Designing a minibinder against an archaeal HAD family hydrolase

A methionine on one of the target's helices offered a flexible, greasy surface at the binding site, with other hydrophobic side chains nearby and several glutamates to one side. The target was a HAD family hydrolase from a Candidatus Bathyarchaeota archaeon, possibly just one domain of it, and the binder had 84 residues. All structures and effects here were computed by a model that predicts and rates interfaces, not measured.

Target sequence: MPRMIRWRIDLMDAIVVDIDDTIIDTERRRHAAWCRVLGREIPRQEVESQGSWEILRKYAFSNRKVWEKFWMLTLCIEEGGVDLIELDRPIPHASKVLQNWSKNYKLIYLTGRTENMRQLTLDELGKFGFPTHKADLEMFTLNDWMNYFSSQSSAVETRSMLFSKILKRYNVIRVVDDYPDFFAAYRKHPVPDKVGMLRKNRFSPQDYLANGATRVVENWIQLSVQ

Starting binder: MTKEELLERAEREFRRFKASGGDQGRFWDLFMAVVATNVDNAAVALYRASRRLERNATDPAKRAEILAEFGEIFREFERAFRAL

Structure prediction before any mutation:
Amino acid sequence: MPRMIRWRIDLMDAIVVDIDDTIIDTERRRHAAWCRVLGREIPRQEVESQGSWEILRKYAFSNRKVWEKFWMLTLCIEEGGVDLIELDRPIPHASKVLQNWSKNYKLIYLTGRTENMRQLTLDELGKFGFPTHKADLEMFTLNDWMNYFSSQSSAVETRSMLFSKILKRYNVIRVVDDYPDFFAAYRKHPVPDKVGMLRKNRFSPQDYLANGATRVVENWIQLSVQ
Amino acid sequence: MTKEELLERAEREFRRFKASGGDQGRFWDLFMAVVATNVDNAAVALYRASRRLERNATDPAKRAEILAEFGEIFREFERAFRAL
């Protein structure tokens, strides 16, 4: 019955996975971008252990122009940012785990990268052996980012909005993310498995759990049996 | 904002930018108007053209060529946005 199909759709099971610092290590690219924008070398450890806002405050005194240049470069809006993508590295074992999950689940990449990076991101995922053919890639628009630059409020709200759109189409059984604040967006929804991918140089397991993660793992090997 | 209102804003800001001879303050208003439409590749193309315009600030012939390029980019933006 075609009419019944419209009213009673069983949604396909899906897994939502963040990209940057969850499956792709972007630390080298961010470090290079900071050094270029600041016009001087900073210790790489600063980028490992701190968020971008903290670096801006420490090295540029919260200068809005420096903040803008950093993001225009790292989001590949500035042309020089495209070459920096070559500095990215795959996070160990992530591609194998995602290839295995893709056998039984729809994979959805959810990223704060902006839509202008869509093809660059698909190329990078493919180069590193991540599933792309039957996977979805959900990205921020440039407008989403500009709203974030102009207010304190937007990244968690934007993540929540994009996640809600995914939930209209799929039964999301797992979400994986390295950033503790985004679990506040995921907590609003009945996803049974909210996995924090620990960034031990920057966060503790409690940072994820306090925001609604259901468990925390240290690496992709710990997810390889699922 | 409706699709028509977004397009009117972008067209108004393009006319202002062009009339100013490519003023950087006017560029930012144009950029934000195009960003609001979610045609992100057009916003990026405009941003990159503005960087070229800045690098050629003292070369009137090059500035004229780059300003014509803004016109081509904006017409492509209009076609893309109307098709959405």
């Amino acid at each position: 019955m075609p009419r019944m199909i419209r009213w009673r759709i069983d949604l396909m099971d899906a897994i939502v996975v963040d990209i940057d610092d969850t499956i792709i290590d972007t630390e080298r690219r961010r470090h290079a971008a900071w050094c270029r924008v600041l016009g001087r070398e900073i210790p790489r450890q600063e980028v490992e252990s701190q968020g971008s806002w903290e670096i801006l405050r420490k090295y540029a005194f919260s200068n809005r122009k420096v903040w803008e240049k950093f993001w225009m470069l790292t989001l590949c809006i500035e042309e020089g940012g495209v070459d920096l993508i070559e500095l990215d590295r795959p996070i160990p074992h992530a591609s194998k785990v995602l290839q295995n999950w893709s056998k039984n689940y729809k994979l959805i990449y959810l990223t704060g990268r902006t839509e202008n990076m869509r093809q660059l991101t698909l190329d990078e995922l493919g180069k590193f052996g991540f599933p792309t053919h039957k996977a979805d890639l959900e990205m921020f628009t440039l407008n989403d980012w500009m709203n974030y630059f102009s207010s304190q409020s937007s990244a968690v709200e934007t993540r929540s909005m994009l996640f809600s759109k995914i939930l209209k189409r799929y039964n999301v059984i797992r979400v994986v993310d390295d950033y503790p604040d985004f679990f506040a967006a995921y907590r609003k929804h009945p996803v049974p498995d909210k996995v924090g991918m620990l960034r031990k140089n920057r966060f503790s397991p409690q940072d994820y759990l306090a925001n609604g993660a259901t468990r925390v793992v240290e690496n992709w090997i710990q997810l390889s049996v699922q | 904002m409706t699709k028509e209102e977004l397009l009117e804003r972008a067209e108004r800001e393009f006319r202002r930018f062009k009339a100013s001879g490519g003023d950087q303050g006017r560029f930012w208003d144009l950029f934000m108007a195009v960003v609001a439409t979610n045609v992100d590749n057009a916003a990026v193309a405009l941003y990159r053209a503005s960087r070229r315009l800045e690098r050629n600030a003292t070369d009137p012939a090059k500035r004229a060529e780059i300003l014509a390029e803004f016109g081509e980019i904006f017409r492509e933006f209009e076609r893309a946005f109307r098709a959405l």

The binder's second helix laid Phe31, Met32 and Val35 against the target's Met72, Leu142, Asn143 and Met146. Its third helix reached the target's Cys76 to Glu79 loop with Val44, Tyr47, Arg48 and Arg51. Each mutant was made from the baseline, the best design so far, and compared with it.

Here is what Val35→Leu + Arg48→His did: it sharply lowered predicted affinity. The binder's Val35 had rested on the target's Leu142 and Asn143, while its Arg48 hydrogen-bonded to the backbone of Cys76 and Ile77. Histidine lacks arginine's reach, but the mutant could not be placed reliably, so its contacts could not explain the loss.

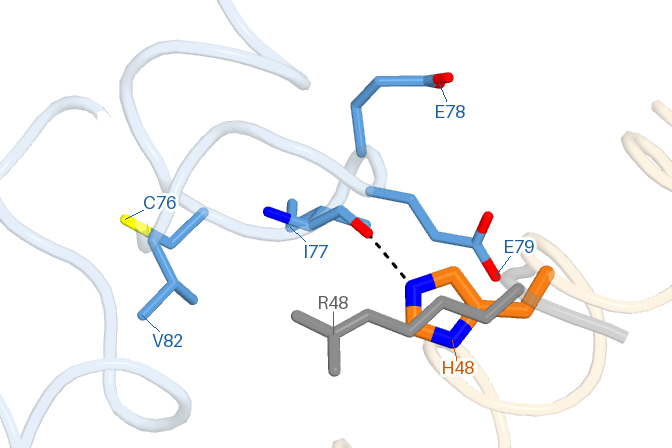
Arg48→His near the target's Cys76, Ile77, Glu78 and Glu79, with the old side chain gray, the new one orange and target residues blue. Here and below, any dashes link polar atoms that lie close in one sampled model; some don't hold up in repeat predictions, and the text doesn't count them.

What Asp40→Tyr + Arg51→Lys did, basically, was leave predicted binding as it was. Tyrosine lay against the target's Glu115, Asn116 and Leu142 but gave up aspartate's hydrogen bond to the Leu142 backbone. Lysine lost the salt bridge to the target's Glu78, while the binder's Tyr47 gained a hydrogen bond to Glu68. Gains and losses may have cancelled, and the baseline stayed.

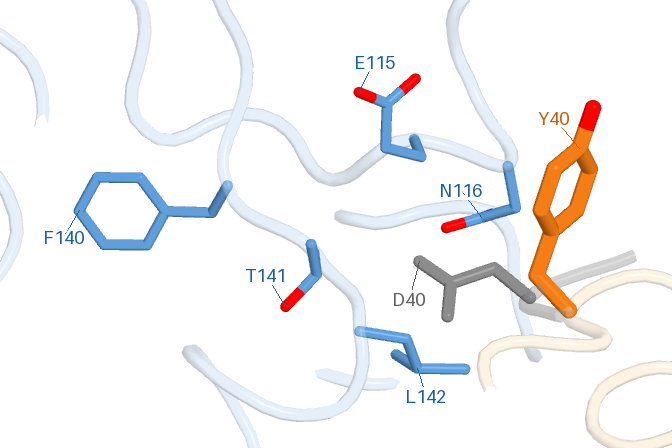
Asp40→Tyr beside the target's Glu115, Asn116, Thr141 and Leu142.

The predicted effect of Tyr47→His + Arg51→Ile was weaker binding. Tyrosine had spanned the target's Met72, Ile77 and Glu78, whereas the smaller histidine reached only Ile77. Uncharged isoleucine could not replace the salt bridge to Glu78 and made no lasting contact. Either loss could have mattered.

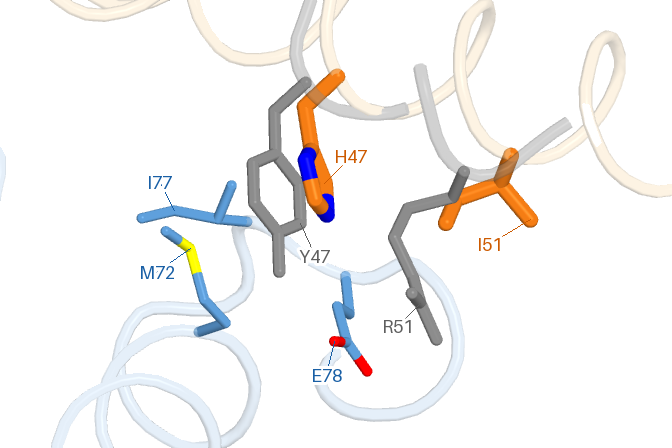
Tyr47→His + Arg51→Ile with the target's Met72, Ile77 and Glu78.

Val35→Leu alone lowered predicted affinity. Leucine kept the target's Leu142 but traded Asn143 for Met146, suggesting that a longer side chain fitted awkwardly here. The drop was milder than in the first mutant, so Arg48→His had probably added to that loss.

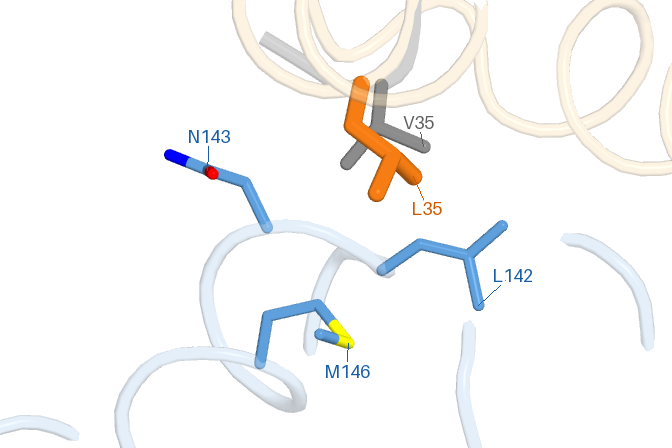
Val35→Leu against the target's Leu142, Asn143 and Met146.

What Met32→Gln did was boost predicted binding, and this mutant became the baseline. Both side chains lay against the target's Met146, so the contacts did not explain the gain. Glutamine may have suited a partly exposed position, packing with its stem while offering water a polar tip.

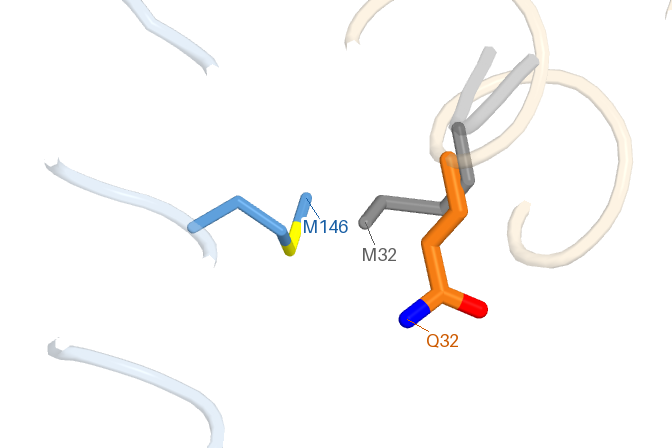
Met32→Gln next to the target's Met146.

With Phe31→Val, binding was predicted to get weaker. The ring had bridged the target's Met72 and Met146, and valine held neither. The binder's Trp28 and Gln32 also came off Met146, as though shortening one side chain had loosened its neighbors.

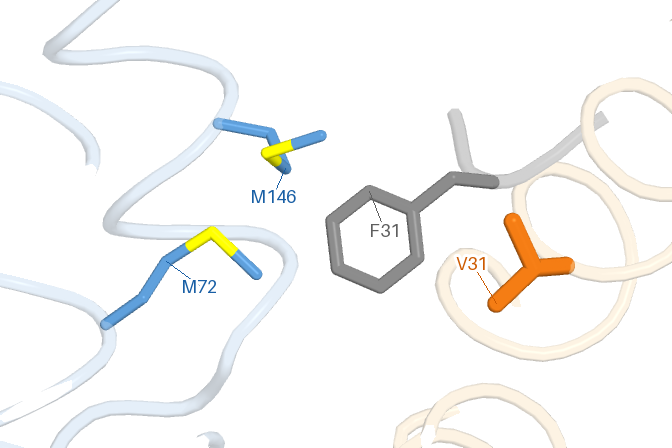
Phe31→Val facing the target's Met72 and Met146.

Here is what Ala43→Phe did: it lowered modelled affinity. Alanine had only grazed the target's Leu142, and the ring now pressed on Leu142 and Asn116. However, the binder's Asp40 lost its hold on Leu142, including the hydrogen bond, and its Val44 left Asn116. In these surroundings, the added bulk apparently displaced useful contacts.

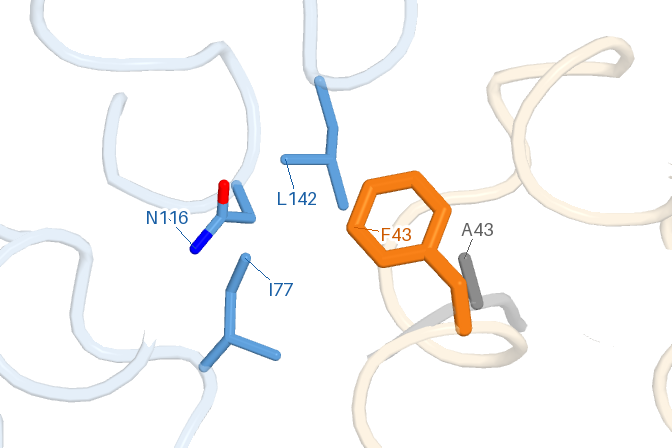
Ala43→Phe among the target's Ile77, Asn116 and Leu142.

Val35→Ser, basically, reduced predicted binding. In this baseline valine touched the target's Leu142, Asn143 and Met146, but serine kept only Leu142. A polar hydroxyl was probably a poor match for this largely greasy spot.

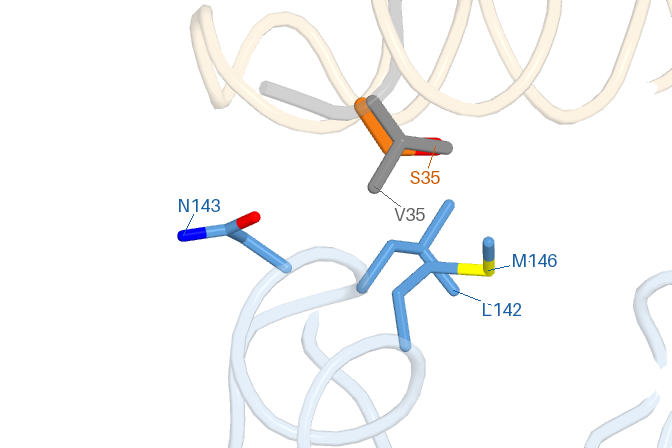
Val35→Ser with the target's Leu142, Asn143 and Met146.

The computed effect of Phe31→Leu was that binding got weaker. Leucine lost the target's Met72 and only brushed Met146. Like valine, it was hydrophobic but seemingly too small to fill the space the ring had left.

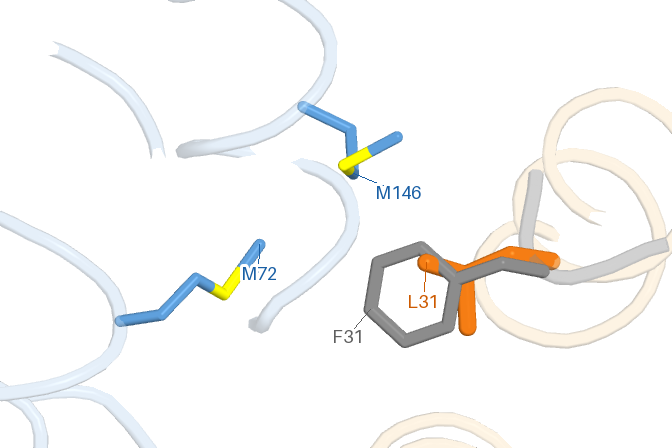
Phe31→Leu near the target's Met72 and Met146.

Phe31→Leu + Ala36→Glu cut predicted affinity steeply. Leucine had no stable contact with the target, and glutamate, like alanine before it, just skimmed the target's Asn143. Since Phe31→Leu alone had cost less, the new charge probably added a penalty, though no contact showed how.

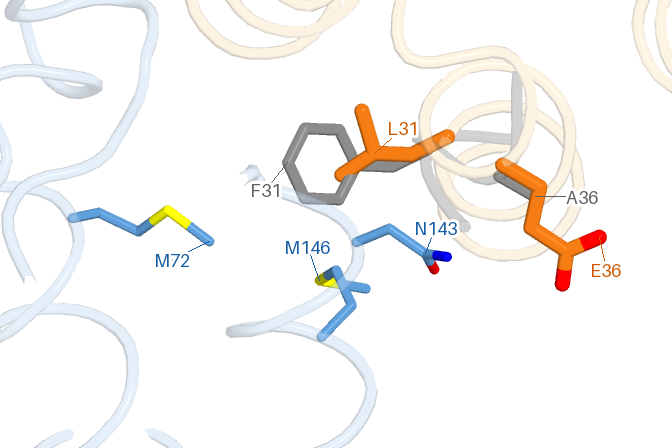
Phe31→Leu + Ala36→Glu with the target's Met72, Asn143 and Met146.

What Glu8→Arg + Ala43→Phe did was greatly reduce predicted binding. The ring settled only on the target's Leu142, and the binder's Asp40 and Val44 lost the same contacts as with Ala43→Phe alone. Position 8, on the binder's first helix, stayed clear of the target before and after, so any further harm from that charge reversal was presumably indirect.

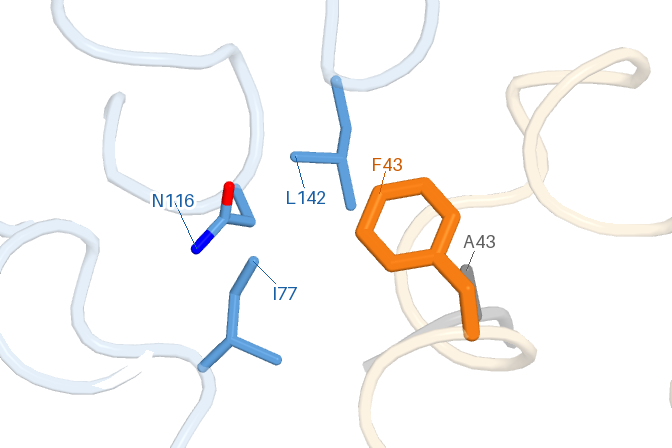
Ala43→Phe by the target's Ile77, Asn116 and Leu142.

The predicted effect of Phe31→Leu + Ala43→Phe was stronger binding, and the pair entered the baseline. Leu31 still only brushed the target's Met146, but Phe43 now reached Met72, Ile77, Leu142 and Met146. The binder's Glu54 also gained a salt bridge to the target's Lys65, although the hydrogen bonds to the Leu142 and Cys76 backbones were lost.

Each change had been unfavorable alone. Together, it seems, leucine vacated the space by the target's methionines and the new ring filled it from the neighboring helix. A change that ranks poorly alone can still work with a complementary one.

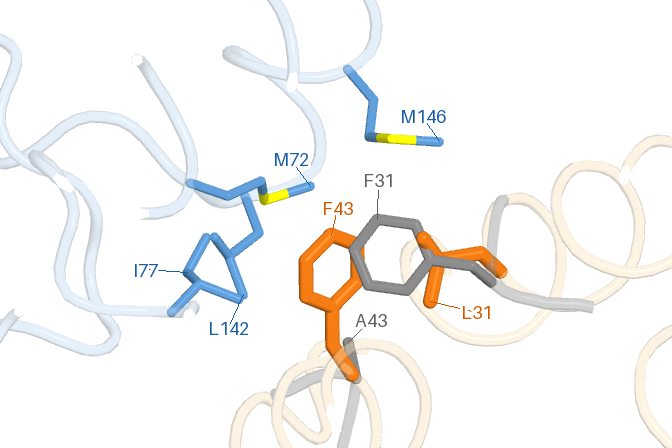
Phe31→Leu + Ala43→Phe with the target's Met72, Ile77, Leu142 and Met146.

Here is what Val35→Ala did: it raised predicted affinity, giving a new baseline. Alanine kept only the target's Asn143, giving up Leu142 and Met146, but the binder's Leu31 now packed against Met146. With Phe43 covering the hydrophobic patch, a small nonpolar residue may have let the helix settle. Serine was also small, but it was polar and had been tried without Phe43.

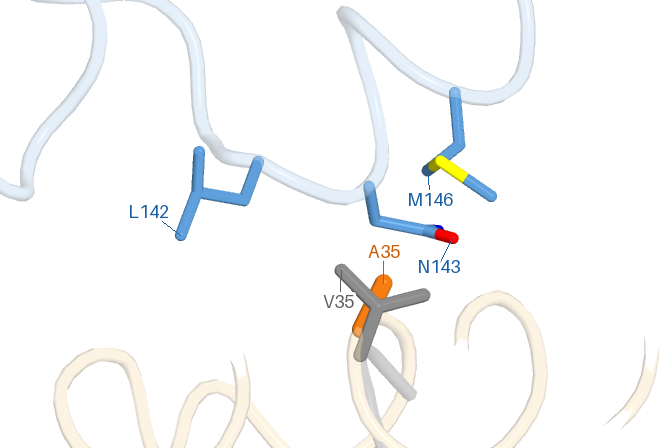
Val35→Ala beside the target's Leu142, Asn143 and Met146.

What Phe43→Ala did, basically, was reduce predicted binding by a wide margin. Alanine lost the target's Met72, Ile77 and Met146 and scarcely met Leu142. The binder's Val44 regained Asn116 and its Arg48 regained the hydrogen bond to Cys76, but these did not compensate. With positions 31 and 35 already trimmed, the ring had evidently become central.

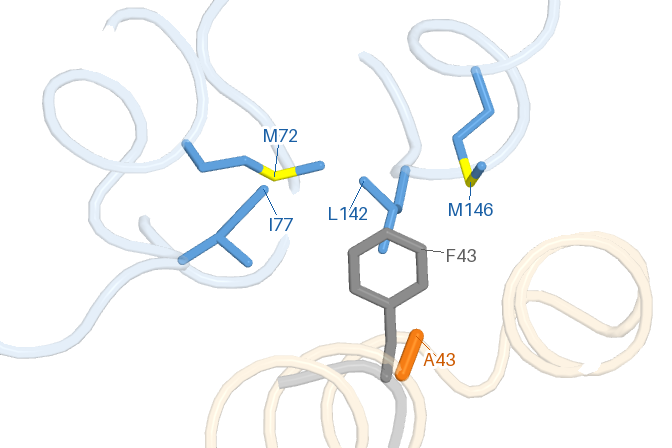
Phe43→Ala facing the target's Met72, Ile77, Leu142 and Met146.

With Asn38→Tyr, binding was expected to be neither stronger nor weaker. This binder loop position went from grazing the target's Thr141 to resting on it, and the binder's Trp28 picked up Met72. Extra contact at the rim apparently added little, and the change was not kept.

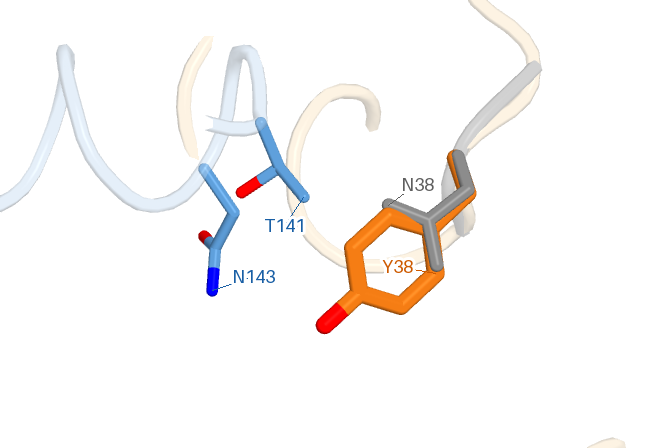
Asn38→Tyr near the target's Thr141 and Asn143.

The best design therefore carried Phe31→Leu + Met32→Gln + Val35→Ala + Ala43→Phe. It ranked far above the start, with a confidently predicted interface.

Final binder: MTKEELLERAEREFRRFKASGGDQGRFWDLLQAVAATNVDNAFVALYRASRRLERNATDPAKRAEILAEFGEIFREFERAFRAL

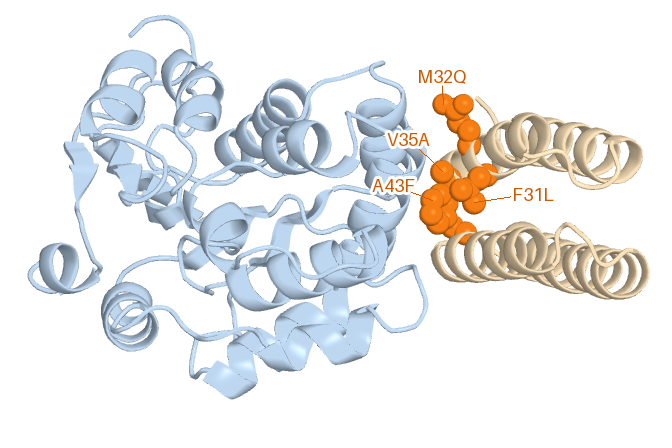
The final complex, with the target pale blue, the binder pale orange and side chains that differ from the start as orange spheres.

Above all, the predictions favored a well-placed aromatic ring on the target's patch of Met72, Ile77, Leu142 and Met146. It served best from binder position 43, with leucine at 31, alanine at 35 and glutamine at 32 around it. The binder's Trp28 extended the cover over the target's Trp145, Met146 and Phe149, though it was never varied.

On the polar side, the best model kept the binder's Tyr47 across the target's Glu68, Met72, Ile77 and Glu78, Arg48 bonded to the Ile77 backbone, and Arg51 and Glu54 paired with Glu78 and Lys65. None of these was changed alone, so their individual worth remained uncertain.

The predictions disfavored rings at both 31 and 43, or at neither, and leucine or serine at 35 in the backgrounds tried. They also argued, less directly, against histidine at 48, glutamate at 36, arginine at 8, and histidine at 47 together with isoleucine at 51.